# Substitutions in a minibinder against a SnoaL-like protein

The target is a SnoaL-like domain-containing protein from unclassified Rhodospirillaceae.

Target sequence: MAMTDRKTARTNADSTIRMIKGYLQAMEDRDLAGAASFLADDFQMHFPGDQTFHTLDELVSWGRPRYQWVKKAYEQFDFCPAGDENVVYCFGTLHGQWPDGSIFGDIRFIDRFVVRDGLLTNQKVWNDLAEVANR

Starting binder sequence: SSGEISYEEARRLMRAIFFMAGEPPDIESDEEMEEAYLFLRALREGEYGEDKEEIRDALEDFFEEMGLEVEEEVIDEIAEYLAEILRRR

A model of the two together, with the target as the first chain:
């Protein structure tokens, strides 16, 4: 049992990070149907500014006036199993273009994902954008 | 006792595994979509076998047929994902 549990945990880590990378790629491509294929029915997102979204359409609508475009560069994935759930922290930077056309980059971020039964159930997002916006 | 994967579930999983593989070329024809559906249905029904290695081999052949160059480690990771989500349903 212990050997099987440990092997399952290692397998879950690799496949969990892979599915999260798939989700993030679908979101970057704006393929919302593809992104939704990774989500549990009760998926919930928490973004800076005390924003909570239950659908990808809400997130996209919230982001539309904030950026012309924004992309993530991932530097590190930390896998943290927690009982029936797997937690993954994704670290990296944001870059993109403000509505006035100017470019921003090197904005640090952390995404915290929760996965249960192969589906994303929760995402929390932190970033340094407020530090740049307050210059 | 779920038998056949629905066409909508298969379409969703097709998109998921393509994105997991690094966003390989889109399925552009009804014929390619049907082939992917039949592949996922066969996986669900155990026609390629039931253990991870058998699923992995089938998936590798499927990606090759679709013209996709997918790294061996990524194929392993997708096969584990499919083994978990398809056979448990």
């Amino acid at each position: 049992m212990a050997m099987t549990d440990r092997k399952t945990a290692r397998t879950n880590a690799d496949s969990t990070i892979r599915m999260i990378k798939g989700y993030l790629q679908a979101m970057e491509d704006r393929d919302l149907a593809g992104a939704a294929s990774f989500l549990a029915d009760d998926f919930q997102m928490h973004f800076p500014g005390d924003q909570t979204f239950h659908t990808l359409d809400e997130l996209v609508s919230w982001g539309r006036p904030r950026y012309q475009w924004v992309k993530k560069a991932y530097e590190q994935f930390d896998f943290c199993p927690a009982g029936d759930e797997n937690v993954v922290y994704c670290f990296g930077t944001l870059h993109g273009q403000w509505p006035d056309g100017s470019i921003f980059g090197d904005i640090r971020f952390i995404d915290r994902f929760v996965v249960r039964d192969g589906l994303l159930t929760n995402q929390k997002v932190w970033n340094d954008l407020a530090e740049v916006a307050n210059r | 006792s779920s038998g056949e994967i629905s066409y909508e579930e298969a379409r969703r999983l097709m998109r998921a595994i393509f994105f997991m593989a690094g966003e390989p070329p889109d399925i552009e024809s009804d014929e390619e979509m049907e082939e992917a559906y039949l592949f996922l249905r066969a996986l669900r029904e155990g026609e390629y076998g039931e253990d991870k290695e058998e699923i992995r081999d089938a998936l590798e052949d499927f990606f090759e047929e679709m013209g996709l160059e997918v790294e061996e480690e990524v194929i392993d990771e997708i096969a584990e994902y499919l083994a978990e989500i398809l056979r448990r349903r």

All structures and binding effects described here are predicted by computation, and none is measured in a laboratory.

Trial 1. Q: What does F19K do in the binder's first helix? A: Predicted binding is far weaker than for the starting design, which remains the current lead. Binder F19 rests against target G22, Q25, A26, D31, G34 and F38, whereas the lysine variant has no reliable placement on the target. Although target D31 is acidic, this patch probably suits a broad ring better than a flexible, charged chain.

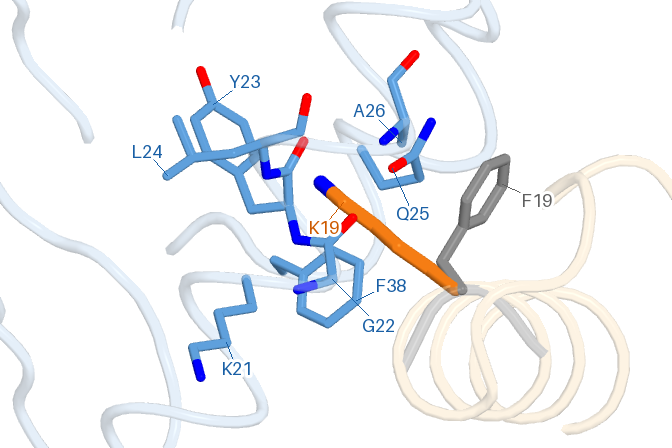
F19K overlaid on the earlier pose, with the old side chain in gray, the new one in orange and target residues, including G22, A26 and F38, in blue. Each close-up shows one of several predicted models, with close polar atoms joined by dashes; the text goes by what most predictions agree on, which may be fewer bonds.

Trial 2. Q: How does the binder fare with F19M and Y81H together? A: Predicted affinity falls sharply. In the current lead, F19 covers the patch around target A26, while Y81, in helix 4, touches target M19 and hydrogen bonds to the backbone of target G118. Both large rings are replaced and no dependable complex emerges, so the loss cannot be assigned to either alone.

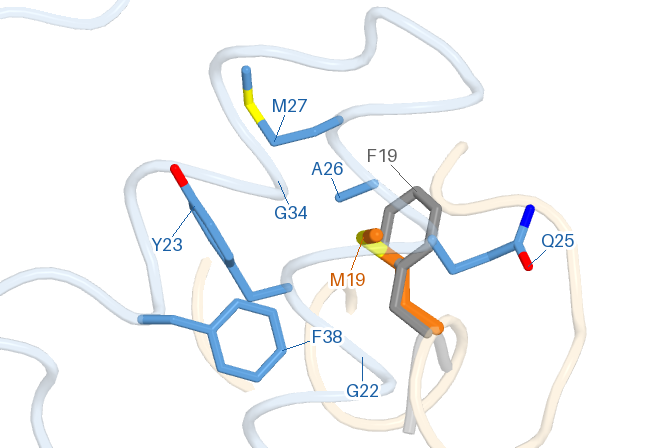
F19M superimposed on the earlier pose, near target G22, Q25, A26 and F38.

Trial 3. Q: What happens with A16T in binder helix 1? A: The substitution is expected to hurt a great deal. Binder A16 sits against target F38, and with threonine the binding mode becomes uncertain. Threonine branches close to the backbone and adds a hydroxyl, which may be awkward in a space suited to alanine's methyl group.

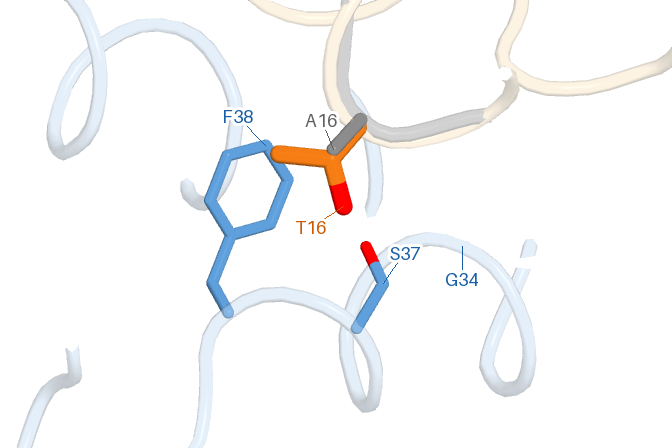
A16T placed on the earlier pose, beside target G34, S37 and F38.

Trial 4. Q: What comes of combining M20R, E23S and E77S in the binder? A: Predicted binding is greatly reduced. Binder M20 lies against target R18, M19 and F38, binder E77 forms a salt bridge with target R18, and the binder's loop residue E23 has no lasting contact. The variant cannot be placed with confidence. Adding a positive charge near R18 while removing its acidic partner is a plausible cause.

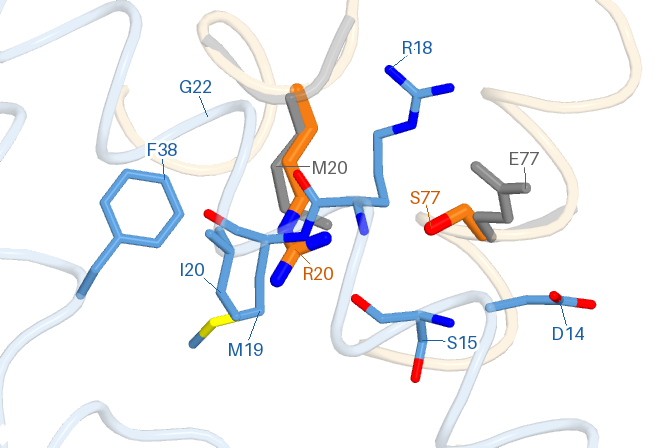
M20R and E77S overlaid on the earlier pose, with target D14, R18, M19 and F38.

Trial 5. Q: How does M20F, which keeps this binder position hydrophobic, compare? A: It is far inferior by the score. Methionine can bend to fit among target R18, M19 and F38, but the phenylalanine variant yields no convincing complex. Hydrophobicity alone appears insufficient, and a rigid ring may be the wrong shape.

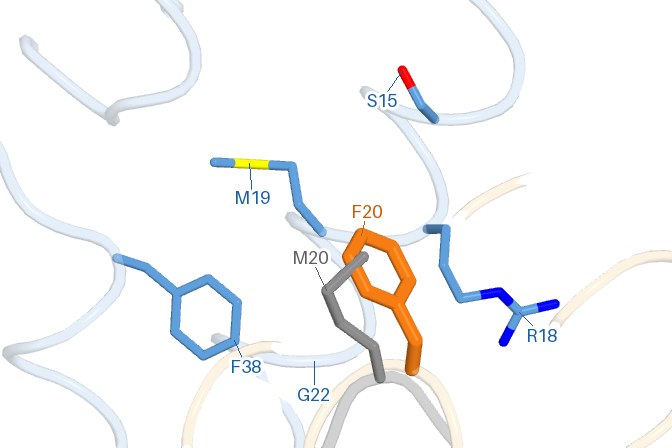
M20F set on the earlier pose, near target R18, M19 and F38.

Trial 6. Q: What if the binder takes M20R and E23R? A: Predicted binding is much weaker. Binder E23 has no stable contact to lose, but M20R trades nonpolar packing for a positive charge beside target R18. Repulsion is a reasonable guess, though the variant's position is unresolved and the substitutions are not separated.

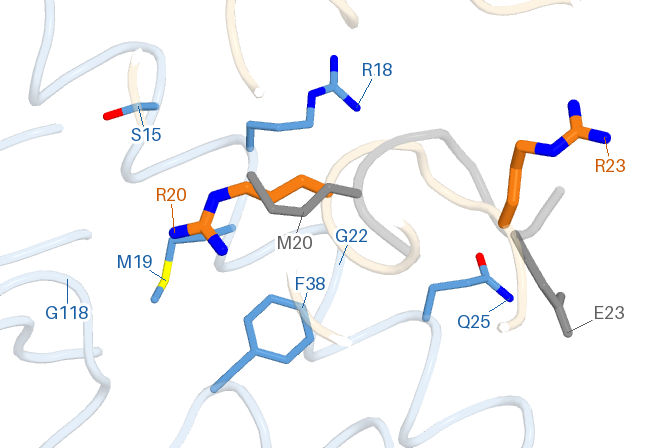
M20R and E23R superimposed on the earlier pose, with target R18, M19, Q25 and F38.

Trial 7. Q: What does the binder substitution Y81H do alone? A: Predicted affinity falls steeply. Tyrosine lies against target M19 and G118 and hydrogen bonds to the G118 backbone, while the histidine variant has no trustworthy bound arrangement. The smaller, more polar ring probably cannot fill the same space or reach as far.

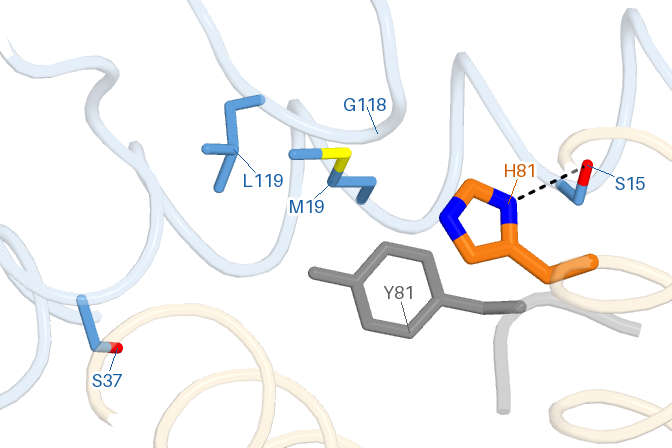
Y81H with target S15, M19, G118 and L119.

Trial 8. Q: How do R12I, M20D and E77Q affect the binder? A: Together they are expected to hurt badly. In the current lead, R12 touches target S37, M20 meets target M19 and F38, and E77 pairs with target R18. The new contacts cannot be read reliably. An acid in a largely nonpolar site and the loss of a salt bridge could both contribute.

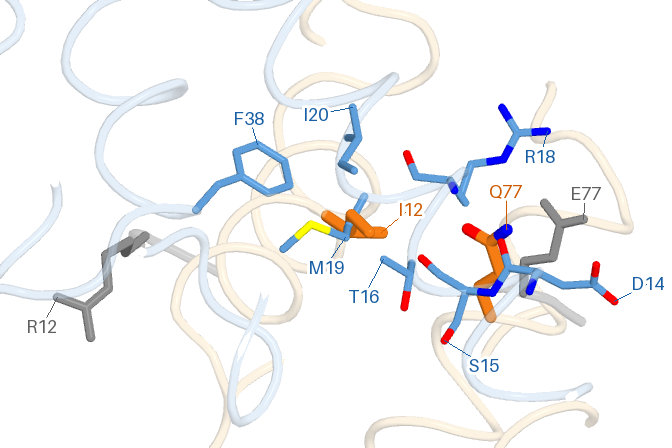
E77Q and R12I overlaid on the earlier pose, with target D14, S15, R18 and F38.

Trial 9. Q: What follows from M20Q, E80S and E84L in the binder? A: Predicted binding is heavily reduced. Binder E80 originally leans on target T11 and S15, while E84 has no persistent partner. Glutamine is close to methionine in size but more polar, so it may sit poorly against target M19 and F38. Without a well-defined complex, that remains one possible cause among several.

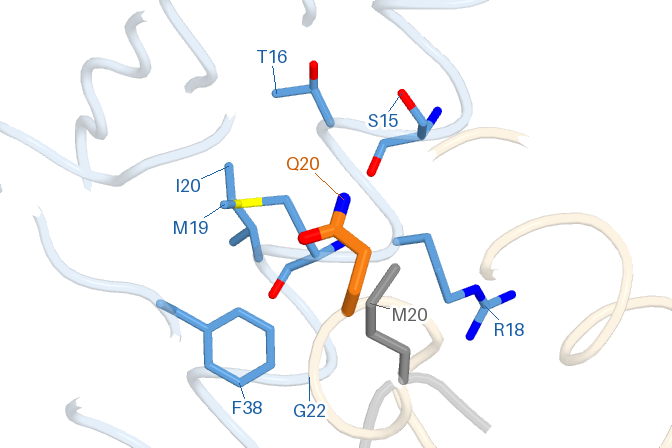
M20Q placed on the earlier pose, among target R18, M19 and F38.

Trial 10. Q: What about the charge reversals E77R and E84K in binder helix 4? A: The pair is far inferior by the score. Binder E77 sits near both the acidic target D14 and the basic target R18, while E84 makes no regular contact. Arginine might suit D14, but it gives up the salt bridge and could repel R18. The variant's placement is too uncertain to confirm this.

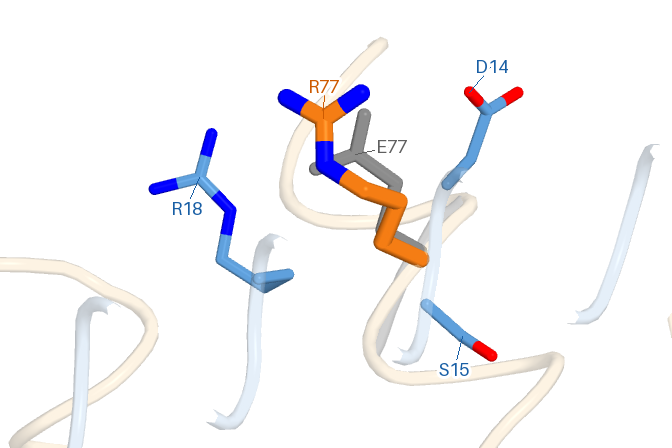
E77R set on the earlier pose, beside target D14, S15 and R18.

Trial 11. Q: How does the binder respond to M20A, V74M and Y81F? A: Predicted binding is far weaker, and no clear binding mode remains. Alanine offers less surface to target M19 and F38, methionine lengthens the side chain that touches target R18, and phenylalanine lacks tyrosine's hydroxyl for bonding to the target G118 backbone. Any of these could matter.

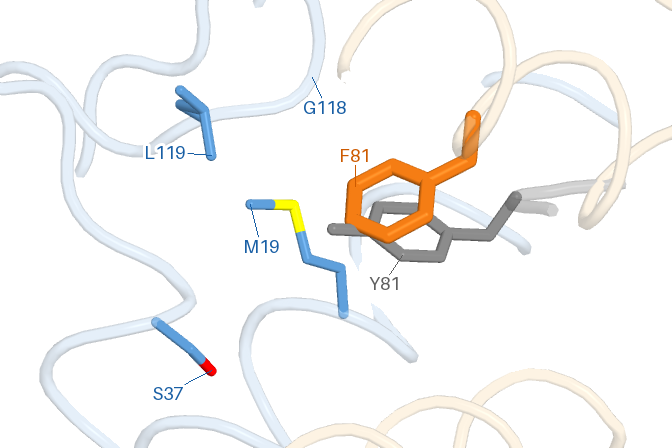
Y81F with target M19, S37, G118 and L119.

Trial 12. Q: What is the effect of R12Q with M20Q in binder helix 1? A: Predicted affinity falls a long way, so the starting design is still the current lead. Its R12 touches target S37 and its M20 nestles against target R18, M19 and F38, but the variant has no credible fit. This is consistent with a preference for methionine, although R12Q may share the responsibility.

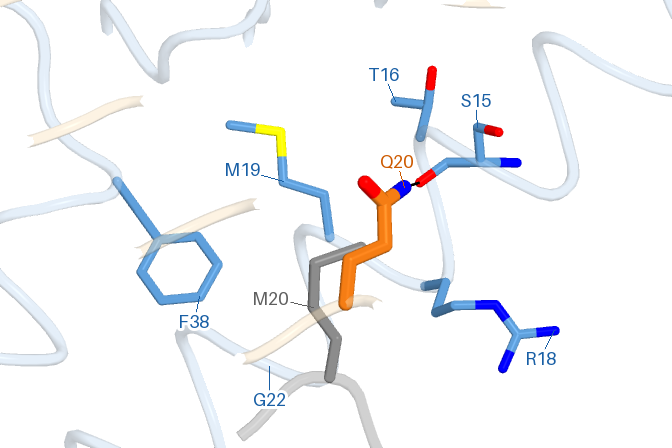
M20Q near target R18, M19 and F38.

Trial 13. Q: What do V74A, E77D and I85V do in binder helix 4? A: Predicted binding is much stronger, and this variant becomes the current lead. Binder A74 still touches target R18. Binder D77 keeps the salt bridge to R18 and gains a hydrogen bond through the backbone with target S15, although it remains near the like charge of target D14. Binder V85 rests on target G118, whereas isoleucine only grazed target L119. Each side chain is smaller, which may let the helix settle more snugly, but no single substitution can be credited.

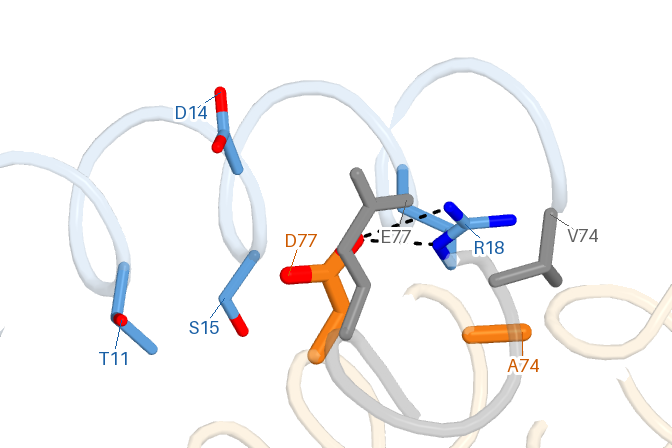
E77D and V74A with target T11, D14, S15 and R18.

Trial 14. Q: How does A16T behave in this new current lead? A: Predicted binding is greatly reduced. Binder A16 still sits on target F38, and threonine again leaves the complex poorly defined. The changes in helix 4 apparently do not make room for a branched side chain here, and alanine stays.

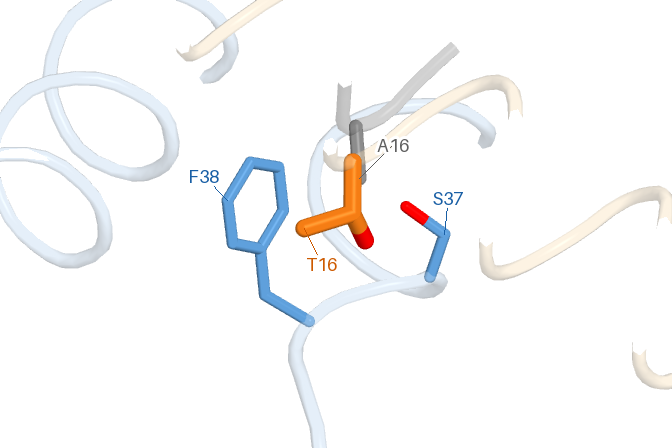
A16T beside target S37 and F38.

Trial 15. Q: What does F19Y, which adds a hydroxyl to the binder's ring, do? A: Predicted affinity rises, and F19Y joins the current lead. Tyrosine preserves the contacts with target G22, Q25, A26, D31 and F38 and adds a hydrogen bond to D31. The likely advantage is that it offers the acid a partner while keeping the aromatic surface that lysine and methionine lack.

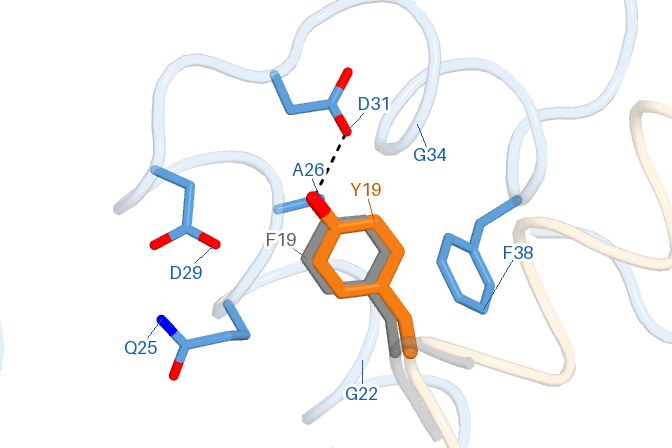
F19Y among target G22, Q25, A26, D29, D31 and F38.

Trial 16. Q: What happens with E53D in binder helix 3? A: Predicted binding is essentially unchanged, so the current lead is kept. Neither glutamate nor aspartate makes a sustained contact with the target from this position, and the charge stays the same.

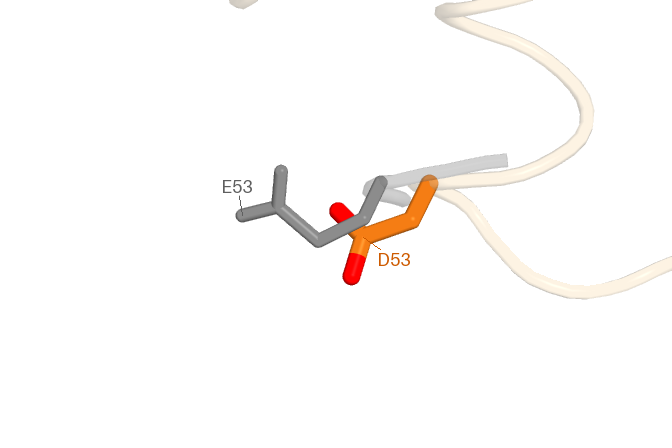
E53D, with no target residue close enough to be drawn.

Trial 17. Q: How does the binder fare with E53D and Y81W together? A: Predicted binding is improved, and both substitutions are carried forward. Like the tyrosine before it, W81 touches target M19 and G118 and has a backbone hydrogen bond with target S15. It also reaches target F38 and hydrogen bonds to the G118 backbone, a bond that tyrosine makes in the starting design but not in the outgoing lead. Elsewhere, binder R89 gains a salt bridge with target D117, and binder R15 loses contact with target A33. Since E53D alone makes little difference, the gain probably comes from tryptophan, which combines a larger ring with an NH donor.

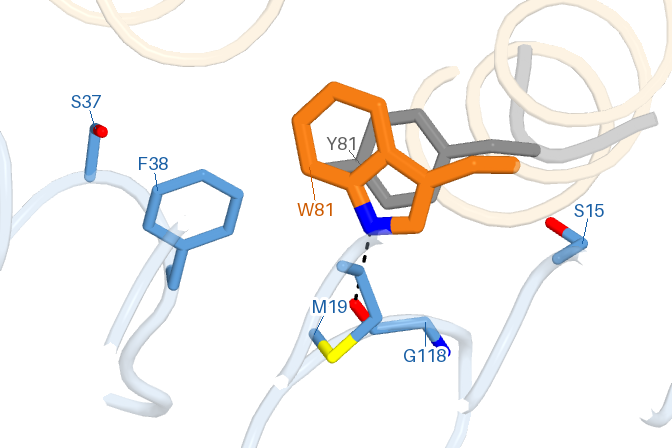
Y81W with target S15, M19, F38 and G118.

Trial 18. Q: What does A16T do with the binder's Y19 and W81 in place? A: Predicted binding is weaker, and the current lead keeps alanine. This time the variant's contacts can be read: T16 still touches target F38 and adds hydrogen bonds to target S37, including its backbone. However, binder R15 loses its salt bridge with target D31, and binder M20 loses both its backbone hydrogen bond with target R18 and its contact with F38. The extra bulk may shift helix 1, costing more nearby than the new bonds repay.

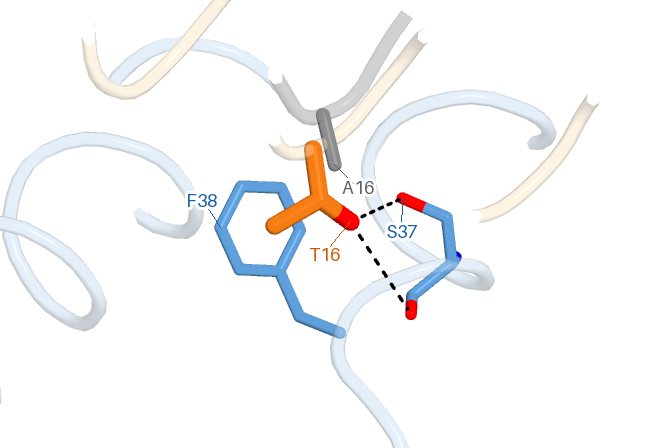
A16T next to target S37 and F38.

The best design overall comes from trial 17 and carries F19Y, E53D, V74A, E77D, Y81W and I85V. Its predicted binding is far stronger than that of the starting design, and its interface is modelled with confidence.

Final binder sequence: SSGEISYEEARRLMRAIFYMAGEPPDIESDEEMEEAYLFLRALREGEYGEDKDEIRDALEDFFEEMGLEVEEEAIDDIAEWLAEVLRRR

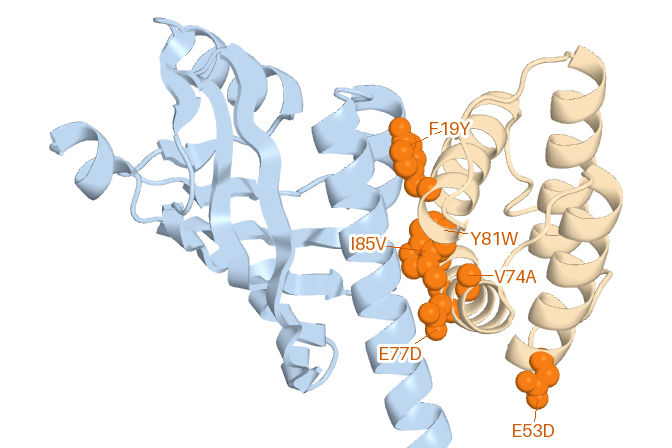
The whole final complex, with the target in pale blue, the binder in pale orange and the side chains that differ from the start as orange spheres.

The predictions favor a binder that meets this target with helices 1 and 4, using aromatic side chains that can also donate hydrogen bonds. At binder position 19, tyrosine covers the patch around target G22, A26 and F38 and, in the final complex, bonds to target D29 and D31. At position 81, tryptophan spans target M19, F38 and G118. Alongside these rings, the predictions favor a small alanine at 16 and a flexible, nonpolar methionine at 20, both against target F38.

In helix 4, the favored combination is an aspartate at 77, paired with target R18, and compact side chains at 74 and 85, though the evidence supports these only as a set. Binder R15 and R89 add modelled salt bridges to target D31 and D117, which no substitution tests directly. The clearest things to avoid are lysine at 19, threonine at 16, phenylalanine at 20 and histidine at 81, each expected to hurt on its own. Polar or charged residues at 20 and removal of the acid at 77 also look unfavorable, although they appear only in combination with other substitutions.